The surface this binder covers is mostly helix, with loops running between the helical stretches. It mixes small hydrophobic side chains with tyrosines, glutamines and charged residues, and it belongs to a DUF86 domain-containing protein from Bradyrhizobium.

The target sequence is: MPSDRIDGTLRDILHHIDLAAEFAGTADRQAFAADLRAVYAVTRCLEIISEASRRLPEKLKERHPAIAWRQMAAAGNVYRHNYEDVAAHLVWETVQQALPALRAVVEEEIARLQS

The starting design, an 87-residue minibinder, is: QTMLEAFLEELQKGPKSKEAALMILIYLGNYYIGNMSPAVAELFRRLEAAVDSDDDEVSEEEHQKNIALLEIVVEENRARRAAEAAQ

Co-folded model of the target and the binder:
Amino acid sequence: MPSDRIDGTLRDILHHIDLAAEFAGTADRQAFAADLRAVYAVTRCLEIISEASRRLPEKLKERHPAIAWRQMAAAGNVYRHNYEDVAAHLVWETVQQALPALRAVVEEEIARLQS
Amino acid sequence: QTMLEAFLEELQKGPKSKEAALMILIYLGNYYIGNMSPAVAELFRRLEAAVDSDDDEVSEEEHQKNIALLEIVVEENRARRAAEAAQ
């Protein structure tokens, strides 16, 4: 029961990491920031990831101290209130710099639940 | 121009809001959380305190300390990038 809910949360995060990467595509930072449709789509993915990360158990997060869990959980507020140029650049940076490591952690934890 | 340089320029204009502090915290967490230099760690700690505070803004004194630390972090990042480019 709890593991089913954790598994679902992990798969939601994984799904939206992959969607964010897809929507960002191969655009560089400037091209991404100018593409408002892509900015909105990726920002929504990051909001969903932020909310889902808050539902993960503390022991899971303690296994992965290299992930900025507190900052990730807090980030949804910034994304919701800021669609300015600086925020679009931060969104692009998050997709490029933070999501790959998070993806690896999510896959590891899904595998842990299946073993 | 890097995101760190953009943040420095923005702070030098005078913004002291918690939102600015939170944006910098998000960036630092994305990039540095597992490998913080002393300057990054100190800046991170100060920004966390600012975000957790009941005050809407940081004091001018705290703002200037944050700028000084961010200048160091920018320079560390420039040195790291230069070393990587020389590879």

Every structure and binding effect described here is computed, and none is measured. Each mutant in this ranked series is compared with the parent sequence, meaning the best design up to that point. Mutations are always in the binder.

The first mutant is Met23Phe, in the binder's second helix. Of the two, the parent sequence and this mutant, the better predicted binder is the parent. A flexible side chain becomes a rigid ring, but neither design settles convincingly on the target, so contacts cannot explain the result.

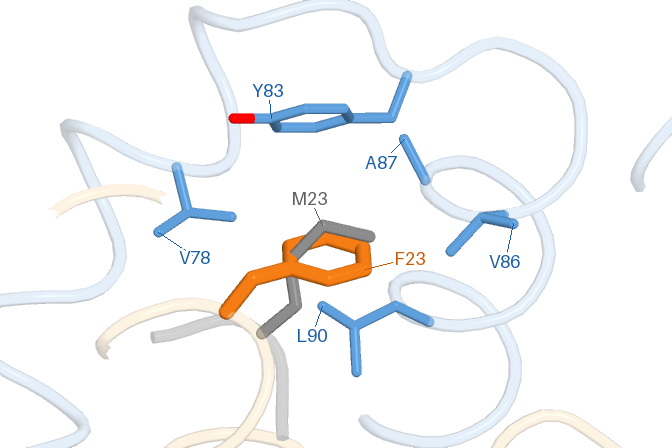
Met23Phe, with the old side chain in gray, the new one in orange, and target residues Val78, Tyr83, Val86, Ala87 and Leu90 in blue. These views use one predicted model apiece and draw its polar contacts as dashes; the text goes by what most predictions agree on, which may be fewer bonds.

What Phe7Leu/Tyr27Gln does to predicted binding, relative to the parent sequence, is reduce it. The first and second helices each give up an aromatic ring. With no reliable model of the complex, the cost cannot be traced to either change.

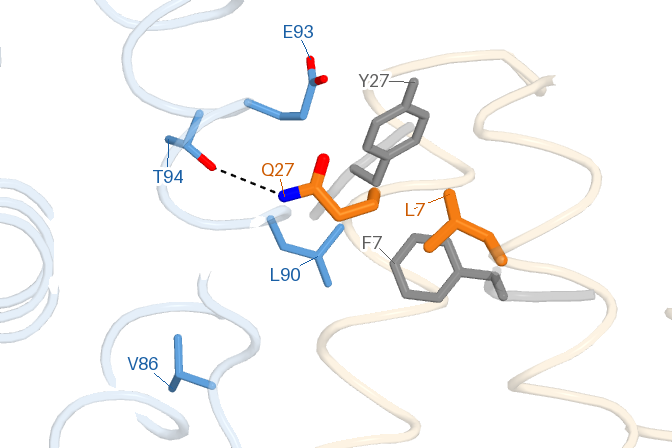
Phe7Leu/Tyr27Gln with target residues Val86, Leu90, Glu93 and Thr94.

Next comes Gly29Leu, and computed affinity for the target worsens. Leucine usually suits a helix better than glycine, but it also needs room. The binder's placement remains uncertain, so crowding at this spot in the second helix is only a guess.

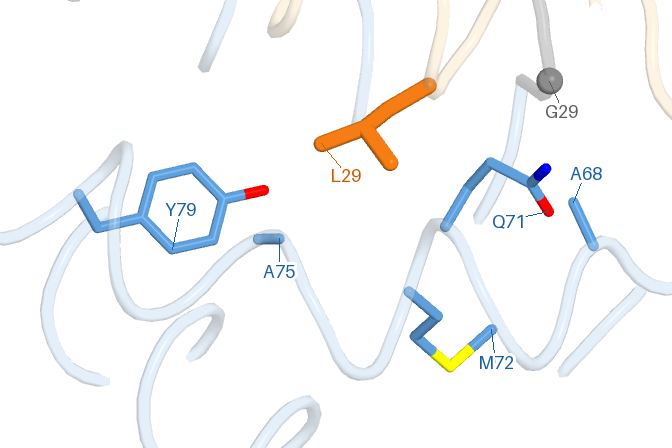
Gly29Leu with target residues Ala68, Gln71, Met72, Ala75 and Tyr79.

Ser17Asp/Leu25Trp, compared with the parent sequence, is predicted to enhance affinity greatly. The binder now takes up a well-defined position. Its Asp17, in the loop before the second helix, hydrogen-bonds to the target's Tyr83 and rests against it, while Trp25, within that helix, lies against the target's Arg70 and Gln71. A broad indole ring is a plausible partner for those long side chains, though either mutation could be driving the gain. Both carry forward.

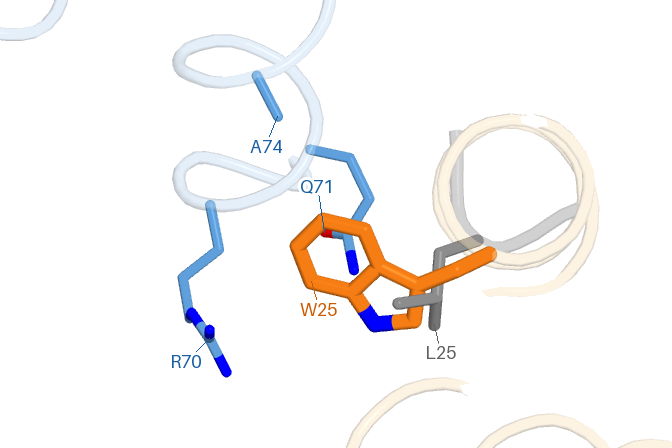
Leu25Trp with target residues Arg70, Gln71 and Ala74.

Between the parent sequence and Glu48Leu, the stronger modelled binder is the parent. Glu48, in the binder's third helix, forms a salt bridge with the target's Arg70. Leucine still touches the arginine but cannot pair with its charge, which probably accounts for the loss.

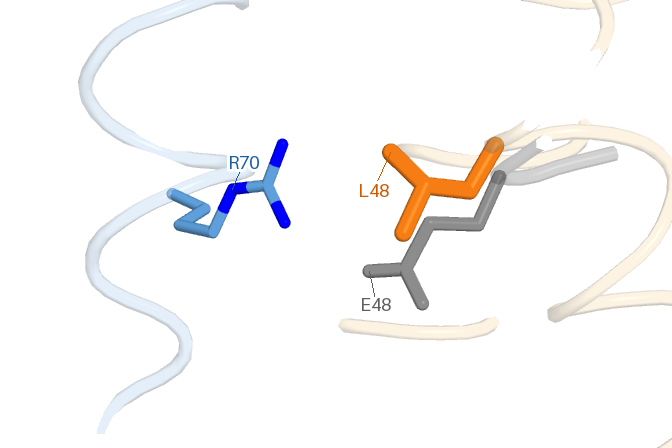
Glu48Leu with the target's Arg70.

The predicted effect of Trp25Ser is to weaken binding. Where tryptophan covers the target's Arg70 and Gln71, serine only grazes Gln71. New contacts appear elsewhere, including hydrogen bonds from the binder's Asn30 and Glu48 to the target's Thr94 and Gln71 respectively, while the binder's Gln1 loses its backbone hydrogen bond to the target's Arg29. The gains apparently cannot make up for the large ring.

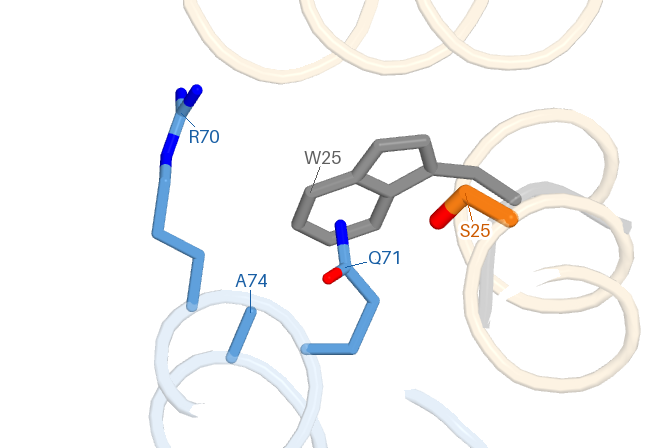
Trp25Ser with target residues Arg70, Gln71 and Ala74.

With Glu10Gly/Ile33Trp, computed affinity falls sharply. In the first helix, glycine gives up the glutamate's contacts with the target's Tyr83 and Val86, and may loosen the helix too. In the loop after the second helix, tryptophan keeps the isoleucine's contact with the target's Ala68 and adds hydrogen bonds to the backbone of Pro65 and Ala66. The binder's Gln1, Met3 and Pro15 lose contacts as well, and the blame cannot be assigned to one mutation.

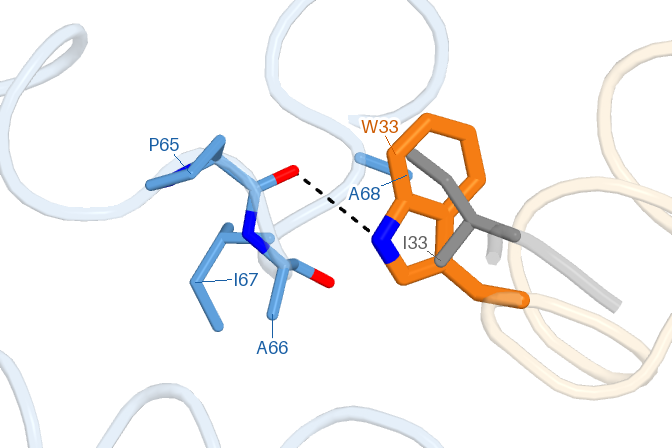
Ile33Trp with target residues Pro65, Ala66, Ile67 and Ala68.

Glu10Trp, compared with the parent sequence, is predicted to leave affinity about the same. Tryptophan stays against the target's Val86 but loses Tyr83, and the binder's Asp17 drops its hydrogen bond to that tyrosine. Extra hydrophobic surface may offset such losses, and a negative charge seems dispensable here. The parent keeps Glu10.

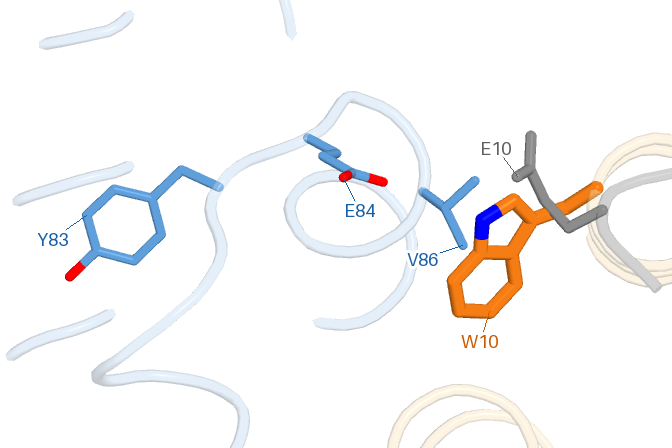
Glu10Trp with target residues Tyr83, Glu84 and Val86.

Of the parent sequence and Phe7Arg/Tyr31Asn, the better predicted binder is the parent, by a wide margin. The binder's Phe7 sits against the target's Val86, which arginine hardly reaches, and the binder's nearby Met3 and Glu10 lose contacts too. At position 31, in the second helix, both side chains meet the target's Gln97. A charge beside a hydrophobic valine is the likelier problem, though this pair alone cannot show it.

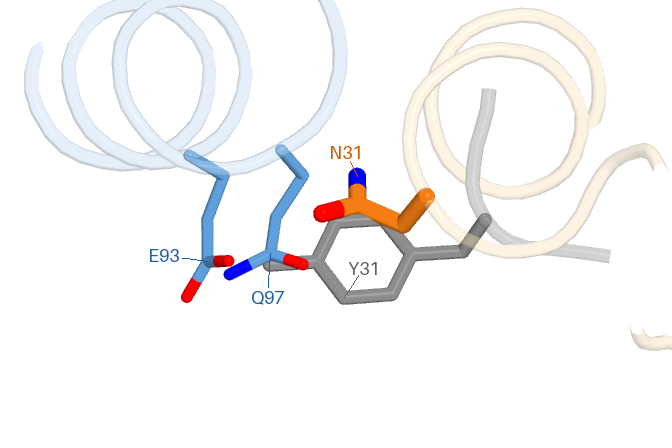
Tyr31Asn with target residues Glu93 and Gln97.

What Glu48Phe does to modelled binding is reduce it severely. The ring leans on the target's Arg70 in place of the salt bridge, and the binder's Asp52 loses its own salt bridge to that arginine. Together with the leucine result, this suggests that hydrophobic contact is a poor substitute for charge pairing here.

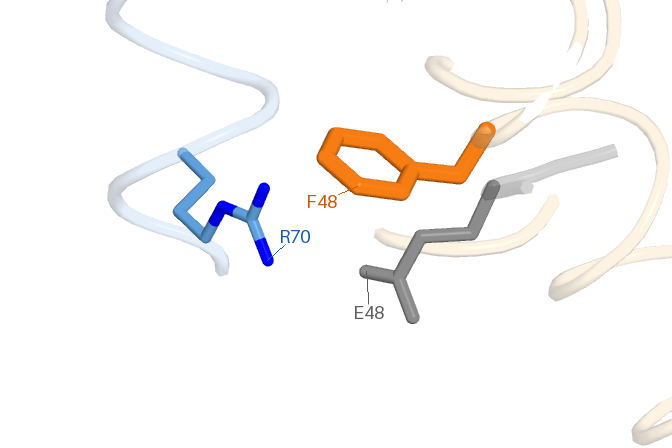
Glu48Phe with the target's Arg70.

Next is Glu19Leu/Trp25Tyr, and predicted affinity is much worse. Position 19, early in the second helix, shifts from the target's Tyr83 to its Val78 and Asn82, while the smaller ring at position 25 keeps the target's Gln71 but loses Arg70. The binder's Pro15, Asp17 and Ala20 also lose contacts with Tyr83, so the damage may be spread across both patches.

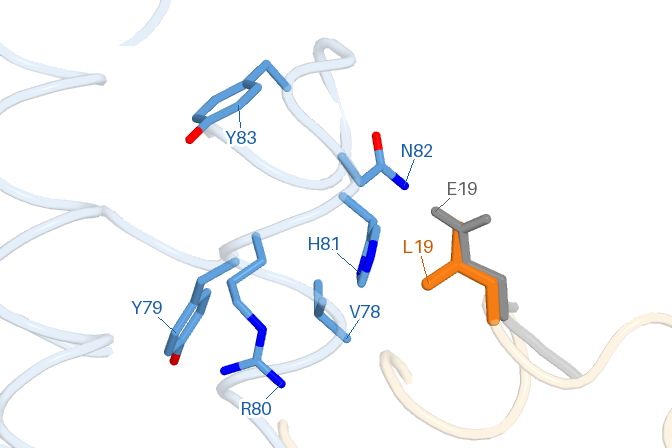
Glu19Leu with target residues Val78 through Tyr83.

Glu19Pro/Trp25Arg, set against the parent sequence, is expected to reduce affinity greatly. The binder no longer has a dependable position on the target. Proline may disturb the second helix, and arginine puts a positive charge where tryptophan meets the target's positive Arg70, but there are no contacts to test either idea.

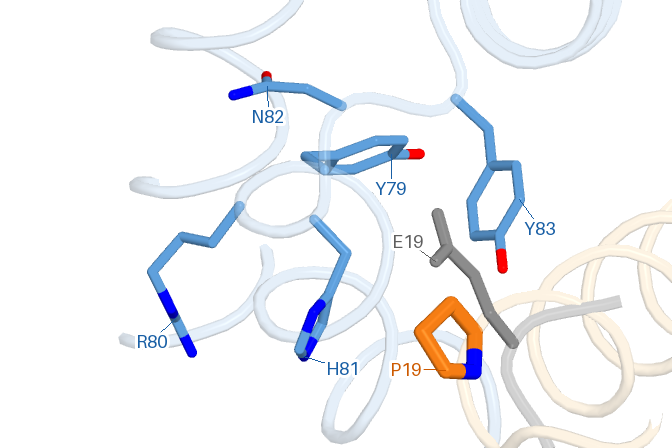
Glu19Pro with target residues Tyr79 through Tyr83.

Between the parent sequence and Ala6Met, the better predicted binder is the mutant, by far. Alanine at this spot in the first helix makes no lasting contact, whereas methionine reaches the target's Val86 and His89. Its long, flexible side chain probably fills space that alanine leaves empty. The binder's Ile33 also picks up the target's Ala66, and Met6 joins the parent sequence.

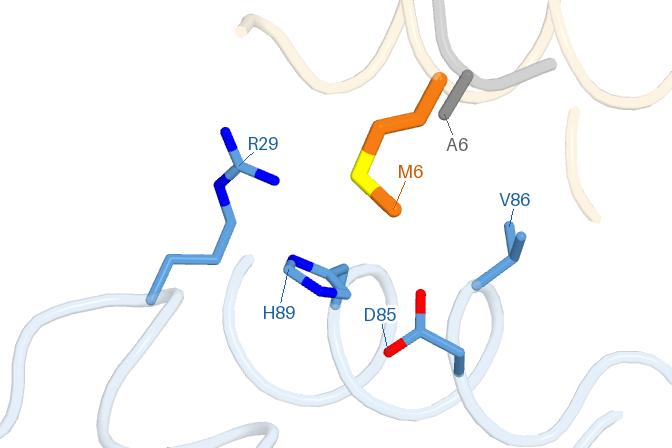
Ala6Met with target residues Arg29, Asp85, Val86 and His89.

What Tyr31Asn alone does to computed binding is improve it. Tyrosine lies against the target's Gln97 and asparagine only brushes it, so the contacts do not explain the gain. The result does point to Phe7Arg as the trouble in the earlier pair, although the parent has changed since then. Asn31 is kept.

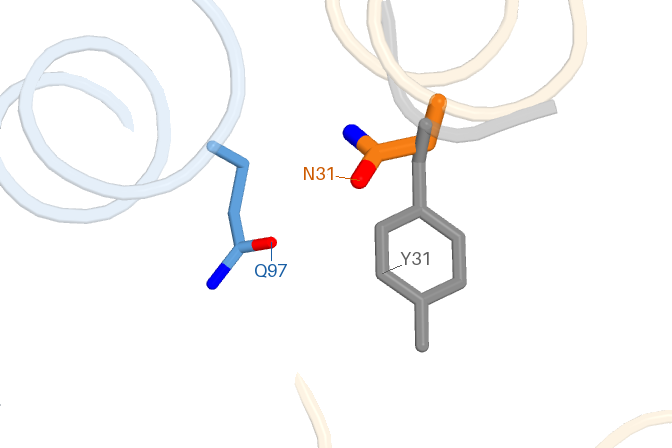
Tyr31Asn with the target's Gln97.

With Leu22Glu, predicted affinity holds about steady. In the second helix, leucine's light touch on the target's Ala74 and Asn77 gives way to a salt bridge with its Arg80. The cost of pulling water away from the charges may cancel the benefit of pairing them. The parent sequence retains Leu22.

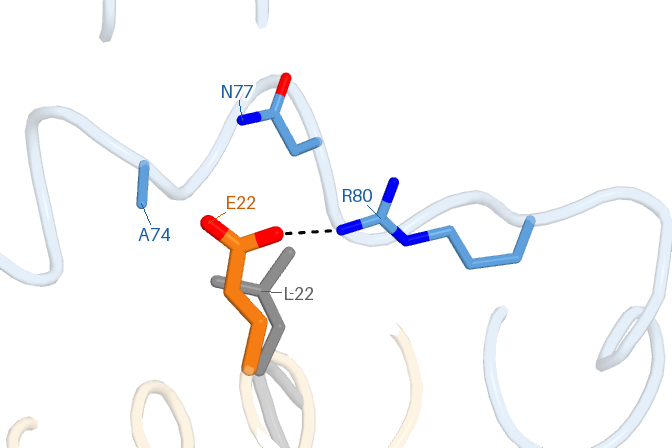
Leu22Glu with target residues Ala74, Asn77 and Arg80.

Pro15Ala/Ala20Met, compared with the parent sequence, is predicted to enhance affinity. Loop position 15 touches the target's Tyr83 as either proline or alanine, while methionine at position 20, in the second helix, turns a glancing contact with that ring into a solid one. Methionine generally sits well against aromatic rings, which could explain the gain, but removing the proline may also help the loop adjust. Both mutations carry forward.

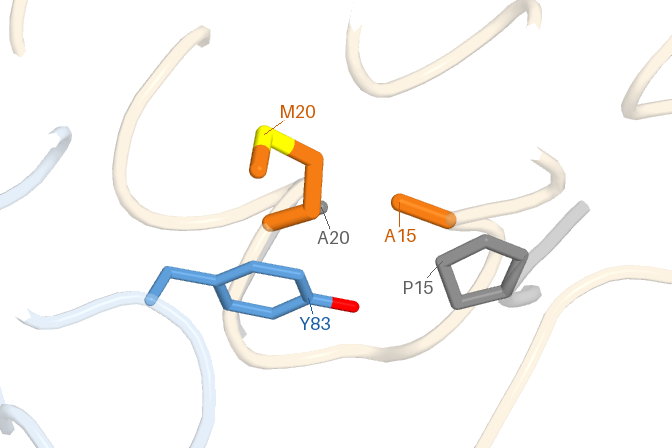
Pro15Ala/Ala20Met with the target's Tyr83.

Of the parent sequence and Asp17Tyr/Trp25Tyr, the stronger computed binder is the parent. Tyrosine at position 17 has no stable contact, giving up the aspartate's hold on the target's Tyr83, although the binder's Glu19 gains a hydrogen bond there. Tyrosine at position 25 hydrogen-bonds to the target's Arg70 and Gln71 but no longer lies against the arginine. The new polar contacts seem not to repay the losses, and either mutation could be responsible.

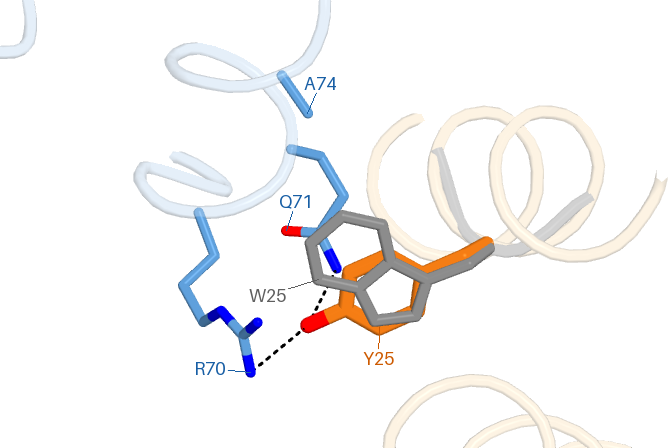
Trp25Tyr with target residues Arg70, Gln71 and Ala74.

The predicted effect of Phe7Tyr/Gly29Gln is to reduce binding. Tyrosine keeps the contact with the target's Val86, and glutamine presses against the target's Ala68 and Gln71, which glycine only skims, hydrogen-bonding to the latter. However, the binder's Asn30, Ile33 and Phe44 lose their contacts with the target's Ala98, Ala68 and Gln71 respectively. Glutamine may be displacing its neighbors, which would fit the Gly29Leu result, though the added hydroxyl at position 7 could also carry a cost.

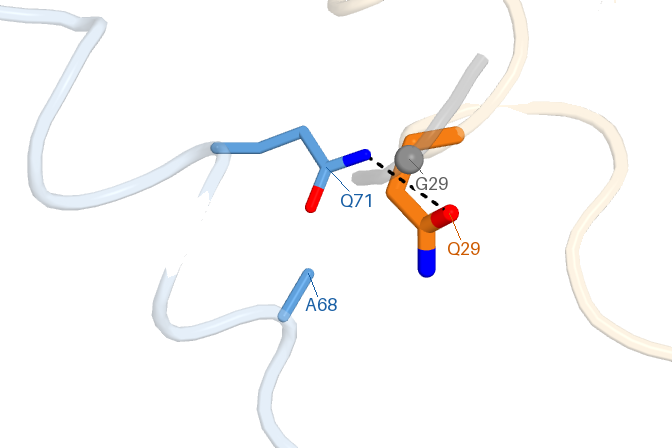
Gly29Gln with target residues Ala68 and Gln71.

The best design overall carries Ala6Met/Pro15Ala/Ser17Asp/Ala20Met/Leu25Trp/Tyr31Asn. It is predicted to bind far better than the starting design, and its interface is modelled with confidence.

Its sequence is: QTMLEMFLEELQKGAKDKEMALMIWIYLGNNYIGNMSPAVAELFRRLEAAVDSDDDEVSEEEHQKNIALLEIVVEENRARRAAEAAQ

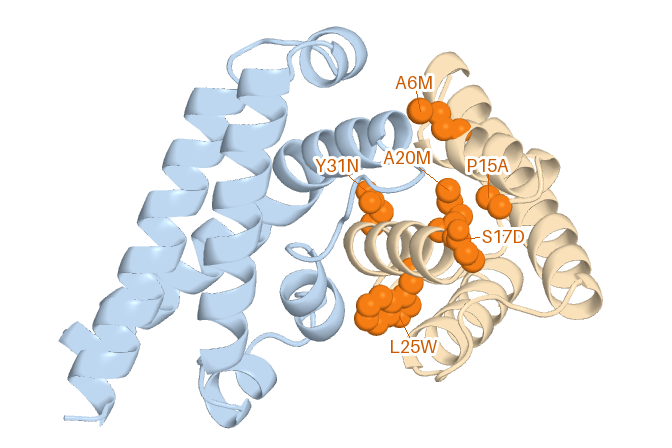
The whole final complex, with the target in pale blue, the binder in pale orange, and side chains that differ from the start as orange spheres.

Against this target, the predictions favor hydrophobic side chains long enough to reach its Val86, His89 and Leu90. The binder's Met3, Met6, Phe7, Met23 and Tyr27 cover that patch, with the clearest evidence for methionine at position 6. They also favor surrounding the target's Tyr83, which the binder does with a hydrogen bond from Asp17 and close contact from Ala15, Glu19, Met20 and Met23. At the target's Arg70 and Gln71, the preferred arrangement is a broad ring with acidic residues nearby: the binder's Trp25, backed by salt bridges from Glu48 and Asp52.

The predictions argue against a hydrophobic residue at binder position 48, a small one at 25, phenylalanine at 23 and bulk at 29. Replacing Phe7 also looks risky, though that evidence comes only from paired mutations. Positions 10 and 22 tolerate a swap between an acidic and a hydrophobic side chain, and position 31 does better with asparagine than tyrosine. Above all, the favored designs keep the target's Val86, Tyr83 and Arg70 engaged together, and an extra hydrogen bond or salt bridge elsewhere is no guarantee of better predicted binding.